# A nanobody against a Terrabacteria ester cyclase

Target ester cyclase: MAQQLAAFDPFHLKVEEMIGEGDRVTVRLTMSGVNSGSHPRMPEPTHRSFTVEAIFILTLREGKISEMRAVSDRLGLFLQLGWDWPEVD

Starting nanobody: QVQLQESGGGLVQPGGSLRLSCAASGTILSILAMGWYRQAPGKERELVASILVLSFRNYAESVEGRFTISRDNVKNTLYLQMNSLKPEDTAMYYCRDYTDDSWGQGTQVTVSS

Folding the sequences together gives this model.
Amino acid sequence: MAQQLAAFDPFHLKVEEMIGEGDRVTVRLTMSGVNSGSHPRMPEPTHRSFTVEAIFILTLREGKISEMRAVSDRLGLFLQLGWDWPEVD
Amino acid sequence: QVQLQESGGGLVQPGGSLRLSCAASGTILSILAMGWYRQAPGKERELVASILVLSFRNYAESVEGRFTISRDNVKNTLYLQMNSLKPEDTAMYYCRDYTDDSWGQGTQVTVSS
């Protein structure tokens, strides 16, 4: 029985909204998935699910993305997955 | 409708290298989350590597350190650099766009002496 699953499987994105202005598009999306496999940060998968949001500002040039900036809820991700937050000791 | 076209597969000796490409069209959002899967004969399709937003990369344990996923935002193309190939890496490799659960047709990688 080979159980070499990737750390986040399944993994889904849902585009919640897009707002355009000039050569920029802001995308708000929801990321969801399950910690099904080993990850260097969490070798023992927790099998917990997560749902977190992210916001991207995309700069377009000639119809293609030329720059991307983003903010995402990394703390919410760790808490939902049951991953320990790094200690600063 | 997202369309994904894989290329770069082939026959290679153990220890060799290949670079797979997946050209995405039909949306600019594909580059936000894409991945490579593989399926060997008689086995289930498995995730090999994915690249998620903010360059968060996710690899199967069996390929970590040997395979590198990357993307070219200008060409809207996903890459998988495969080094130190082993016979166990023999499989059909598929590209996936997570934003609408699209798949490519696959490219065959065969590692044999």
């Amino acid at each position: 029985m080979a159980q070499q699953l990737a750390a986040f499987d399944p993994f889904h994105l849902k585009v919640e909204e897009m707002i355009g202005e000039g050569d920029r598009v802001t995308v708000r999306l929801t990321m969801s998935g399950v910690n099904s496999g080993s990850h260097p940060r969490m070798p023992e998968p927790t099998h917990r699910s997560f749902t977190v949001e992210a916001i991207f500002i995309l700069t377009l040039r000639e119809g293609k993305i030329s720059e991307m900036r983003a903010v995402s809820d990394r703390l919410g991700l760790f808490l939902q997955l049951g991953w320990d937050w790094p200690e600063v000791d | 409708q997202v369309q994904l076209q894989e290329s770069g597969g082939g026959l290679v000796q153990p220890g060799g290298s290949l670079r797979l490409s997946c050209a995405a069209s039909g949306t600019i959002l594909s580059i936000l989350a894409m991945g490579w899967y593989r399926q060997a004969p008689g086995k289930e399709r498995e995730l090999v590597a994915s690249i998620l937003v903010l360059s968060f990369r996710n690899y199967a344990e069996s390929v970590e350190g040997r395979f590198t996923i990357s993307r070219d935002n200008v060409k809207n193309t996903l890459y998988l650099q495969m080094n130190s190939l082993k016979p166990e890496d023999t499989a059909m490799y598929y590209c996936r766009d997570y934003t609408d659960d699209s798949w490519g047709q696959g490219t065959q990688v065969t590692v044999s002496s």

The site was a largely hydrophobic stretch of the target's strands and neighbouring loops. Initially, the binder's CDR1 lay against target Met18, Phe56, Leu60, Ile65 and Met68. CDR2 reached Ala6, Ala7, Phe11, Met31 and Phe56, while CDR3 covered Phe11 and Leu13.

All structures and binding outcomes here were computed, and none was measured. Numbering is sequential along each chain, and mutations always refer to the binder. Each mutant was built on and compared with the template, the best design so far.

## The edges of the site

Mutant 1 combined isoleucine 31 to valine, leucine 54 to glutamine and arginine 96 to isoleucine, and predicted affinity was essentially unchanged. Val31 kept target Ile65 but lost Met68, while the other two positions had only grazed the target anyway. The starting design remained the template.

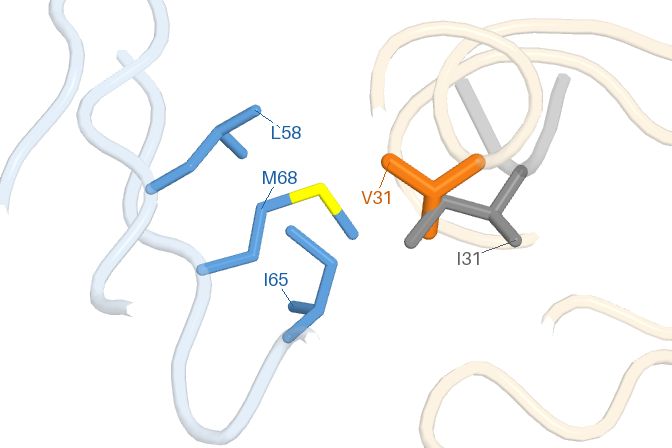
Isoleucine 31 to valine near target Leu58, Ile65 and Met68, with the old side chain gray, the new one orange and the target blue. Dashes in these pictures mark polar contacts in a single prediction; the description keeps to bonds found in a majority of the models.

## CDR2 and the target's N-terminal segment

Mutant 2, with serine 55 to tyrosine, arginine 57 to isoleucine and tyrosine 59 to isoleucine, was superior by the score. None of the old residues had made steady contact. Tyr55 now packed against target Phe8, Met31 and Leu77, both isoleucines touched Gln3, and backbone hydrogen bonds formed with Gln4 and Ala6. Isoleucine favors extended backbones, which may have encouraged this strand-like pairing. All three mutations entered the template.

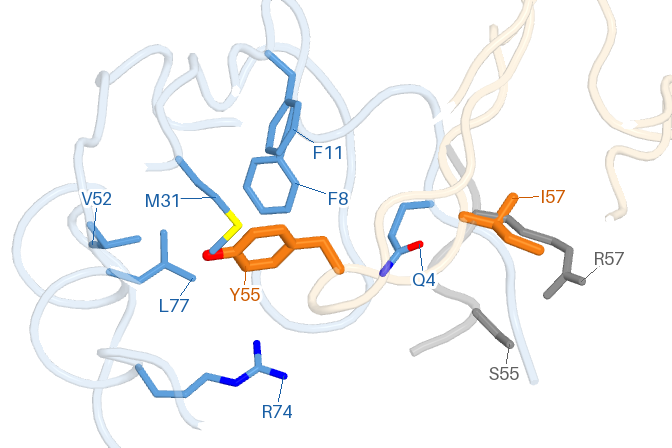
Serine 55 to tyrosine and arginine 57 to isoleucine near target Gln4, Phe8, Met31 and Leu77, with the old binder laid onto the new pose.

Mutant 3 carried leucine 32 to asparagine, leucine 54 to histidine and tyrosine 98 to arginine, and its predicted affinity was much lower. It could not be placed reliably. The original side chains had covered target Phe11, Met31, Phe56 and Met68, a greasy surface that probably suited polar replacements poorly.

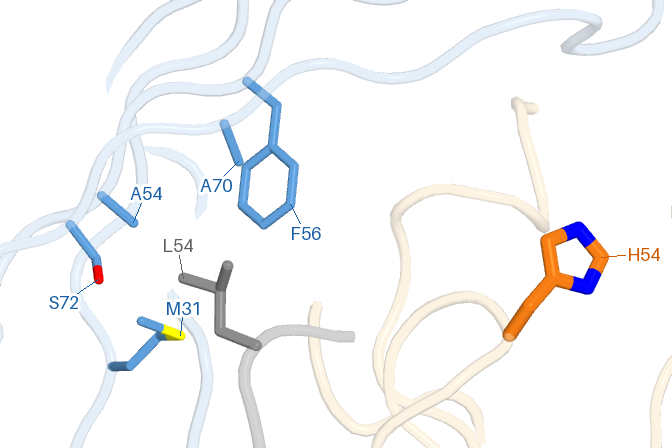
Leucine 54 to histidine, laid onto the template's pose, near target Met31, Phe56 and Ser72.

For mutant 4, tyrosine 55 to aspartate, asparagine 58 to serine and isoleucine 59 to tyrosine, the predicted effect was negative. The pose became uncertain. Aspartate would have put a charge where the ring met target Phe8, Met31 and Leu77, and serine may have been too short to keep Asn58's bonds to the target backbone.

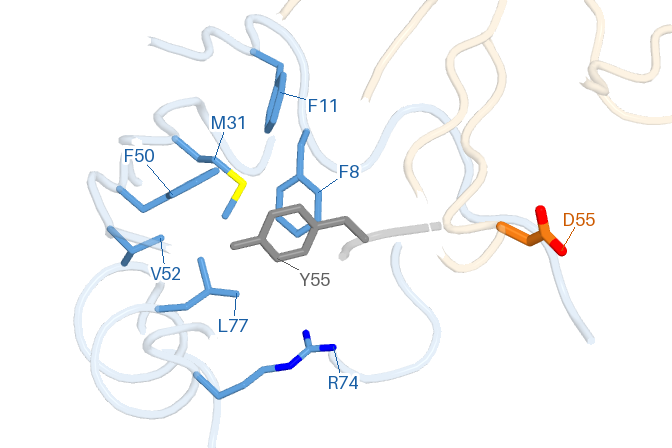
Tyrosine 55 to aspartate, laid onto the template's pose, near target Phe8, Met31 and Leu77.

Leucine 52 to glycine, leucine 54 to tryptophan and phenylalanine 56 to isoleucine made mutant 5 inferior by the score. No dependable complex emerged. Glycine removed a side chain that had rested on target Phe11, and tryptophan may have been too bulky beside Met31 and Phe56.

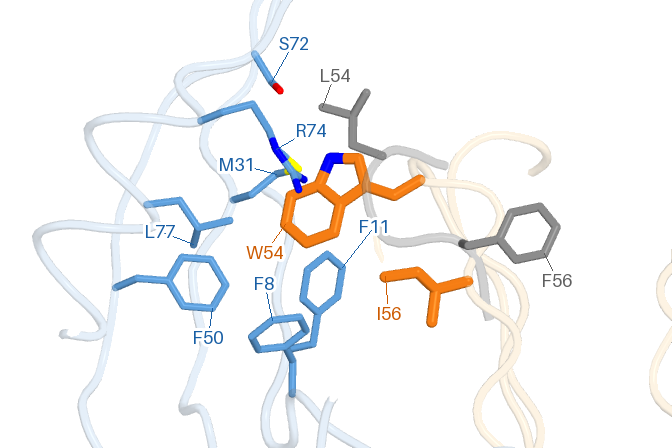
Leucine 54 to tryptophan and phenylalanine 56 to isoleucine near target Phe8, Met31 and Ser72.

## CDR2 and CDR3 over the hydrophobic strands

Mutant 6 took valine 53 to methionine, tyrosine 55 to phenylalanine and tyrosine 98 to aspartate, with a strongly negative predicted effect. Its placement was unresolved too. Trading the ring on target Phe11 for a carboxylate was one plausible cause, and lengthening the side chain against target Phe56 and Met68 was another.

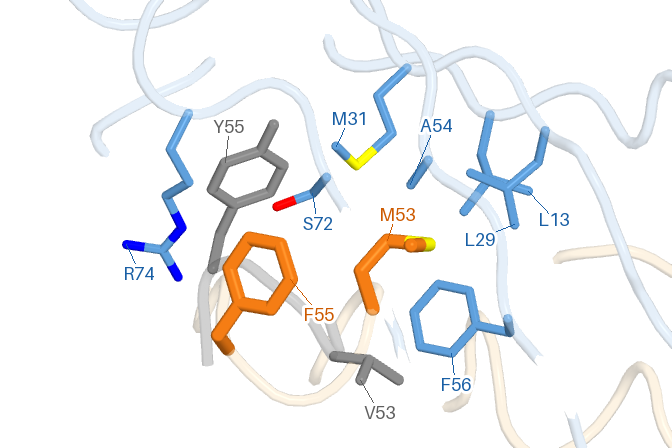
Tyrosine 55 to phenylalanine and valine 53 to methionine near target Leu13, Met31 and Phe56.

Predicted affinity was lower for mutant 7, phenylalanine 56 to proline with tyrosine 98 to tryptophan. Trp98 still packed on target Phe11 and added a hydrogen bond to its backbone. However, Pro56 gave up the contact with target Met1, and bonds to Ala6 and Ala7 disappeared, suggesting that proline had distorted CDR2.

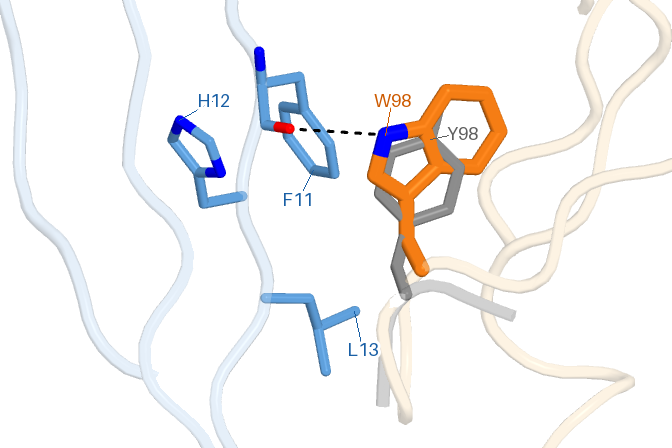
Tyrosine 98 to tryptophan beside target Phe11, His12 and Leu13.

Mutant 8 brought leucine 54 to glutamate, phenylalanine 56 to methionine and asparagine 58 to glutamine, and the predicted effect was positive. Glu54 left target Met31 but kept Phe56, reached Ala70 and hydrogen-bonded to Ser72. Gln58 preserved the bonds to the target's Ala7 and Phe8 backbone and added packing on Phe8, while Met56 made only glancing contact. The binder's framework also bonded to target Gln3, and its Arg96 to His12. The gain could not be assigned to one mutation, and all three were kept.

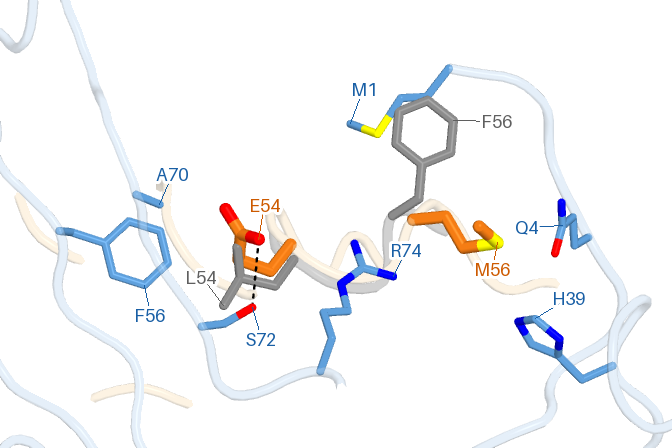
Leucine 54 to glutamate and phenylalanine 56 to methionine near target Met1, Gln4, Phe56 and Ser72.

With valine 53 to proline and glutamate 54 to phenylalanine, mutant 9 had higher predicted affinity. Val53 had touched only target Phe56, whereas Pro53 also met Phe11, Leu13 and Met31. Phe54 gave up glutamate's hydrogen bonds but spread across target Met31, Ala54, Phe56, Ala70, Val71 and Ser72. Burying this mostly nonpolar patch apparently outweighed the lost bonds. This became the template.

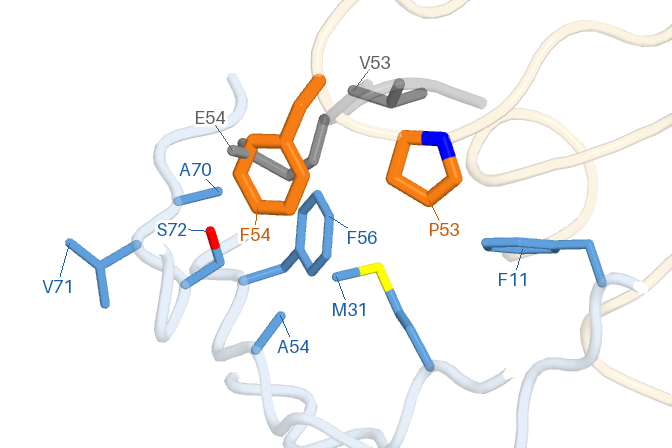
Glutamate 54 to phenylalanine and valine 53 to proline near target Phe11, Met31, Phe56 and Ala70.

Mutant 10, comprising leucine 29 to glycine, leucine 52 to serine and tyrosine 98 to histidine, was far inferior by the score. Gly29 lost target Met18, and the binder's Ile28 came off Ile65. Ser52 and His98 still touched target Phe11, and His98 gained backbone hydrogen bonds, but these seemingly could not replace hydrophobic coverage.

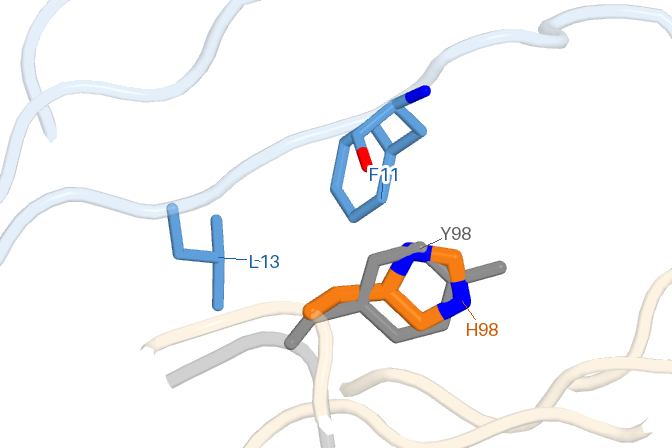
Tyrosine 98 to histidine beside target Phe11 and Leu13.

## The N-terminal pairing and the CDR1 flank

Mutant 11 joined isoleucine 31 to valine, glutamine 58 to asparagine and isoleucine 59 to tyrosine, and predicted affinity was far lower. Val31 held on to target Ile65 and added Met68. The shorter Asn58, though, lost its bonds to target Ala7 and Phe8, and Tyr59 lost Leu5 and the pairing with Ala6.

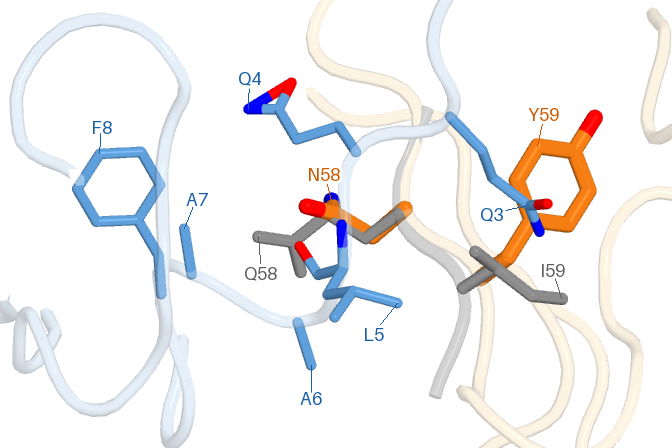
Isoleucine 59 to tyrosine and glutamine 58 to asparagine along target Gln3 to Phe8.

The predicted effect of methionine 56 to tryptophan plus glutamine 58 to tyrosine, mutant 12, was strongly negative. Trp56 added target Leu5 and Leu77 to its Phe8 contact. Tyr58 lacked glutamine's hydrogen bonds, however, and the binder's Ile57 no longer paired with target Gln4. The extra bulk probably disturbed the alignment of the backbones.

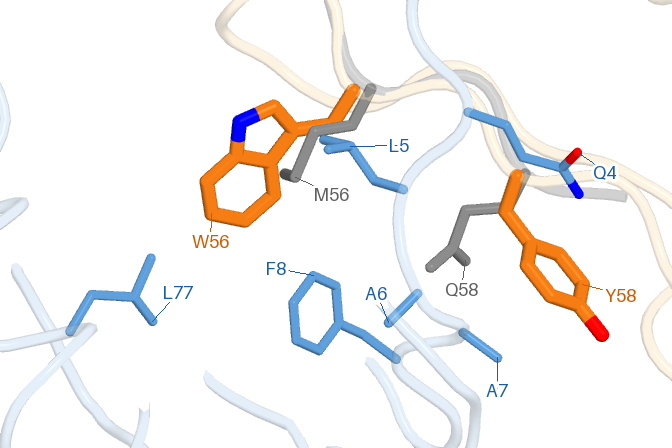
Glutamine 58 to tyrosine and methionine 56 to tryptophan near target Leu5, Ala7, Phe8 and Leu77.

Mutant 13, with isoleucine 28 to threonine, leucine 29 to isoleucine and tyrosine 98 to glycine, proved greatly inferior by the score. It had no trustworthy pose. The old residues had covered target Leu60 and Ile65, Met18, and Phe11 and Leu13 respectively, so two separate patches likely lost hydrophobic packing together.

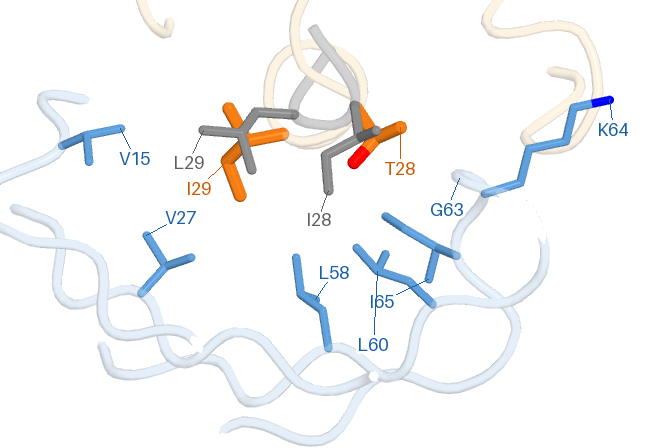
Isoleucine 28 to threonine and leucine 29 to isoleucine near target Val15, Leu60 and Ile65.

Mutant 14 had just glutamine 58 to asparagine and isoleucine 59 to tyrosine, and predicted affinity was much lower. Asn58 kept only a bond to target Ala7, and Tyr59 only its pairing with Ala6, while several contacts with Gln3 vanished. This pair was therefore sufficient for a large loss, without mutant 11's Val31.

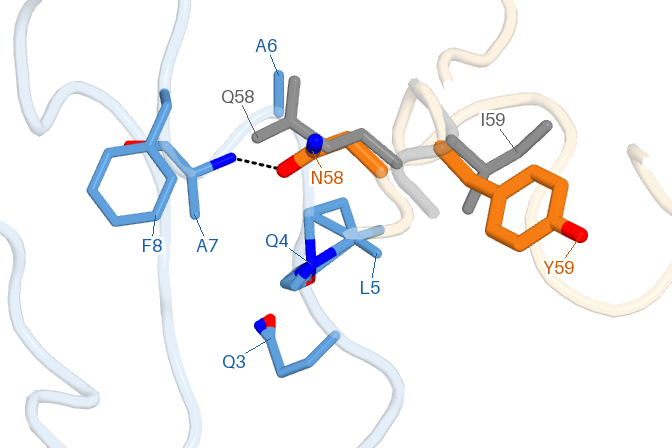
Glutamine 58 to asparagine and isoleucine 59 to tyrosine beside target Gln3 to Phe8.

## The central patch and its neighbours

Leucine 32 to phenylalanine, phenylalanine 54 to tyrosine and isoleucine 57 to valine gave mutant 15 a negative predicted effect. Phe32 kept target Phe56 and traded Met68 for Val27, Leu29 and Leu58. Tyr54 retained only target Ser72, perhaps because its hydroxyl did not fit the patch, and Val57 lost hold of Gln3 and Gln4.

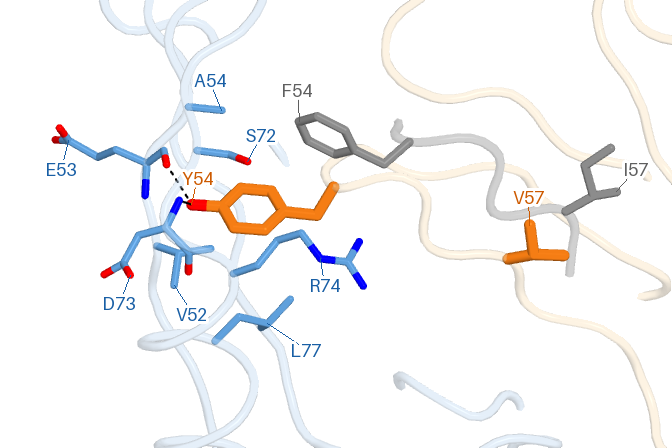
Phenylalanine 54 to tyrosine and isoleucine 57 to valine near target Ala54, Ser72 and Arg74.

Mutant 16, isoleucine 59 to arginine with arginine 96 to leucine, was markedly inferior by the score. Arg59 lost the packing on target Gln3 and Leu5 and the pairing with Gln4. Leu96 could not reproduce arginine's hydrogen bonds to target Phe11 and His12. Position 96 had tolerated isoleucine in mutant 1, but those bonds had not yet formed.

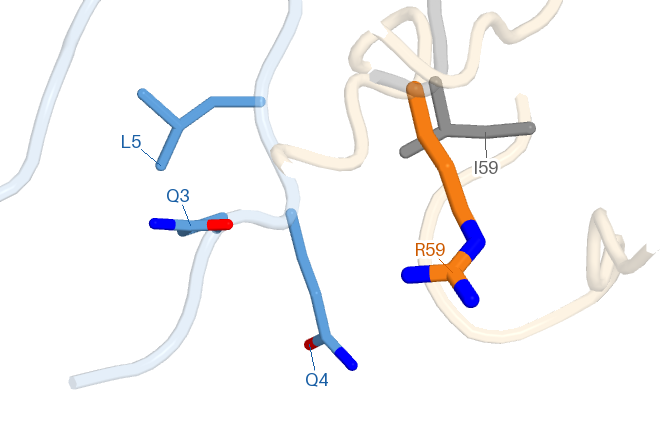
Isoleucine 59 to arginine beside target Gln3, Gln4 and Leu5.

In mutant 17, phenylalanine 54 to leucine and isoleucine 59 to tyrosine left predicted affinity much lower. Leu54 only skimmed the patch the ring had covered. Tyr59 kept its backbone pairing but lost target Leu5, and the neighbouring Ile57 detached from target Gln3 and Gln4.

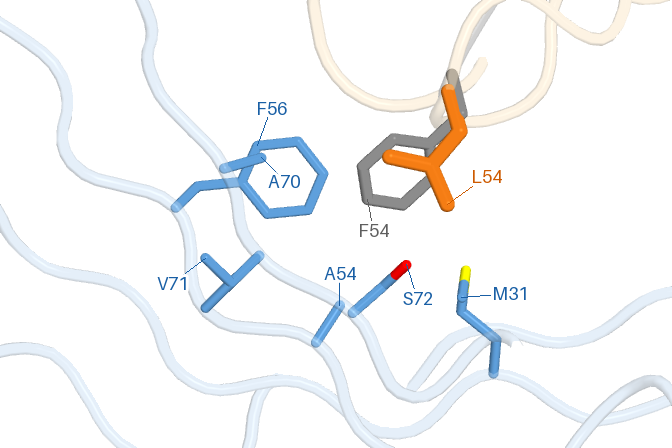
Phenylalanine 54 to leucine near target Met31, Phe56, Ala70 and Ser72.

## The whole interface

The best design was mutant 9, which also carried the mutations of mutants 2 and 8. It was far superior to the start by the score, with a confidently predicted interface.

Final nanobody: QVQLQESGGGLVQPGGSLRLSCAASGTILSILAMGWYRQAPGKERELVASILPFYMIQIAESVEGRFTISRDNVKNTLYLQMNSLKPEDTAMYYCRDYTDDSWGQGTQVTVSS

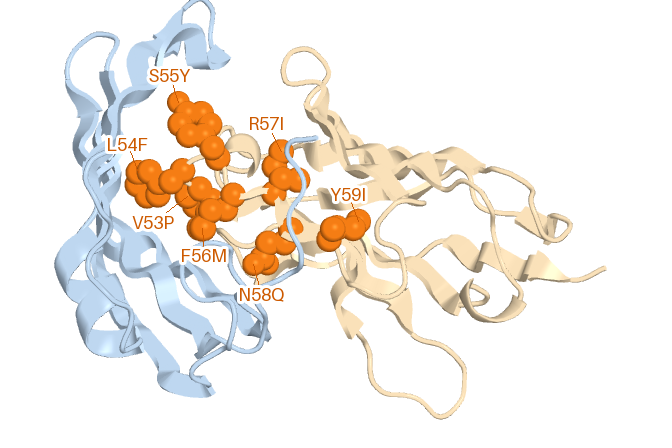
The final complex, with the target pale blue, the binder pale orange and side chains that differ from the start as orange spheres.

Mutations always came in groups, so preferences at single positions were inferences. The predictions favored a CDR2 that did two jobs. The binder's Pro53 and Phe54 covered the hydrophobic patch around target Met31 and Phe56. Its Ile57 and Ile59 paired with the target's N-terminal backbone, while Gln58 supplied a long amide for Ala7 and Phe8. The binder's Met56 rested on target Phe8, and Tyr55 was retained although it showed no steady contact in the final model.

Around that core, the predictions favored aliphatic side chains at binder positions 28, 29, 31, 32 and 52, tyrosine at 98 over target Phe11 and Leu13, and arginine at 96 for His12. They disfavored stripping or polarizing those hydrophobic contacts, rings larger than phenylalanine at 54, and changes at 56 to 59 that loosened the backbone pairing, even when new contacts appeared elsewhere.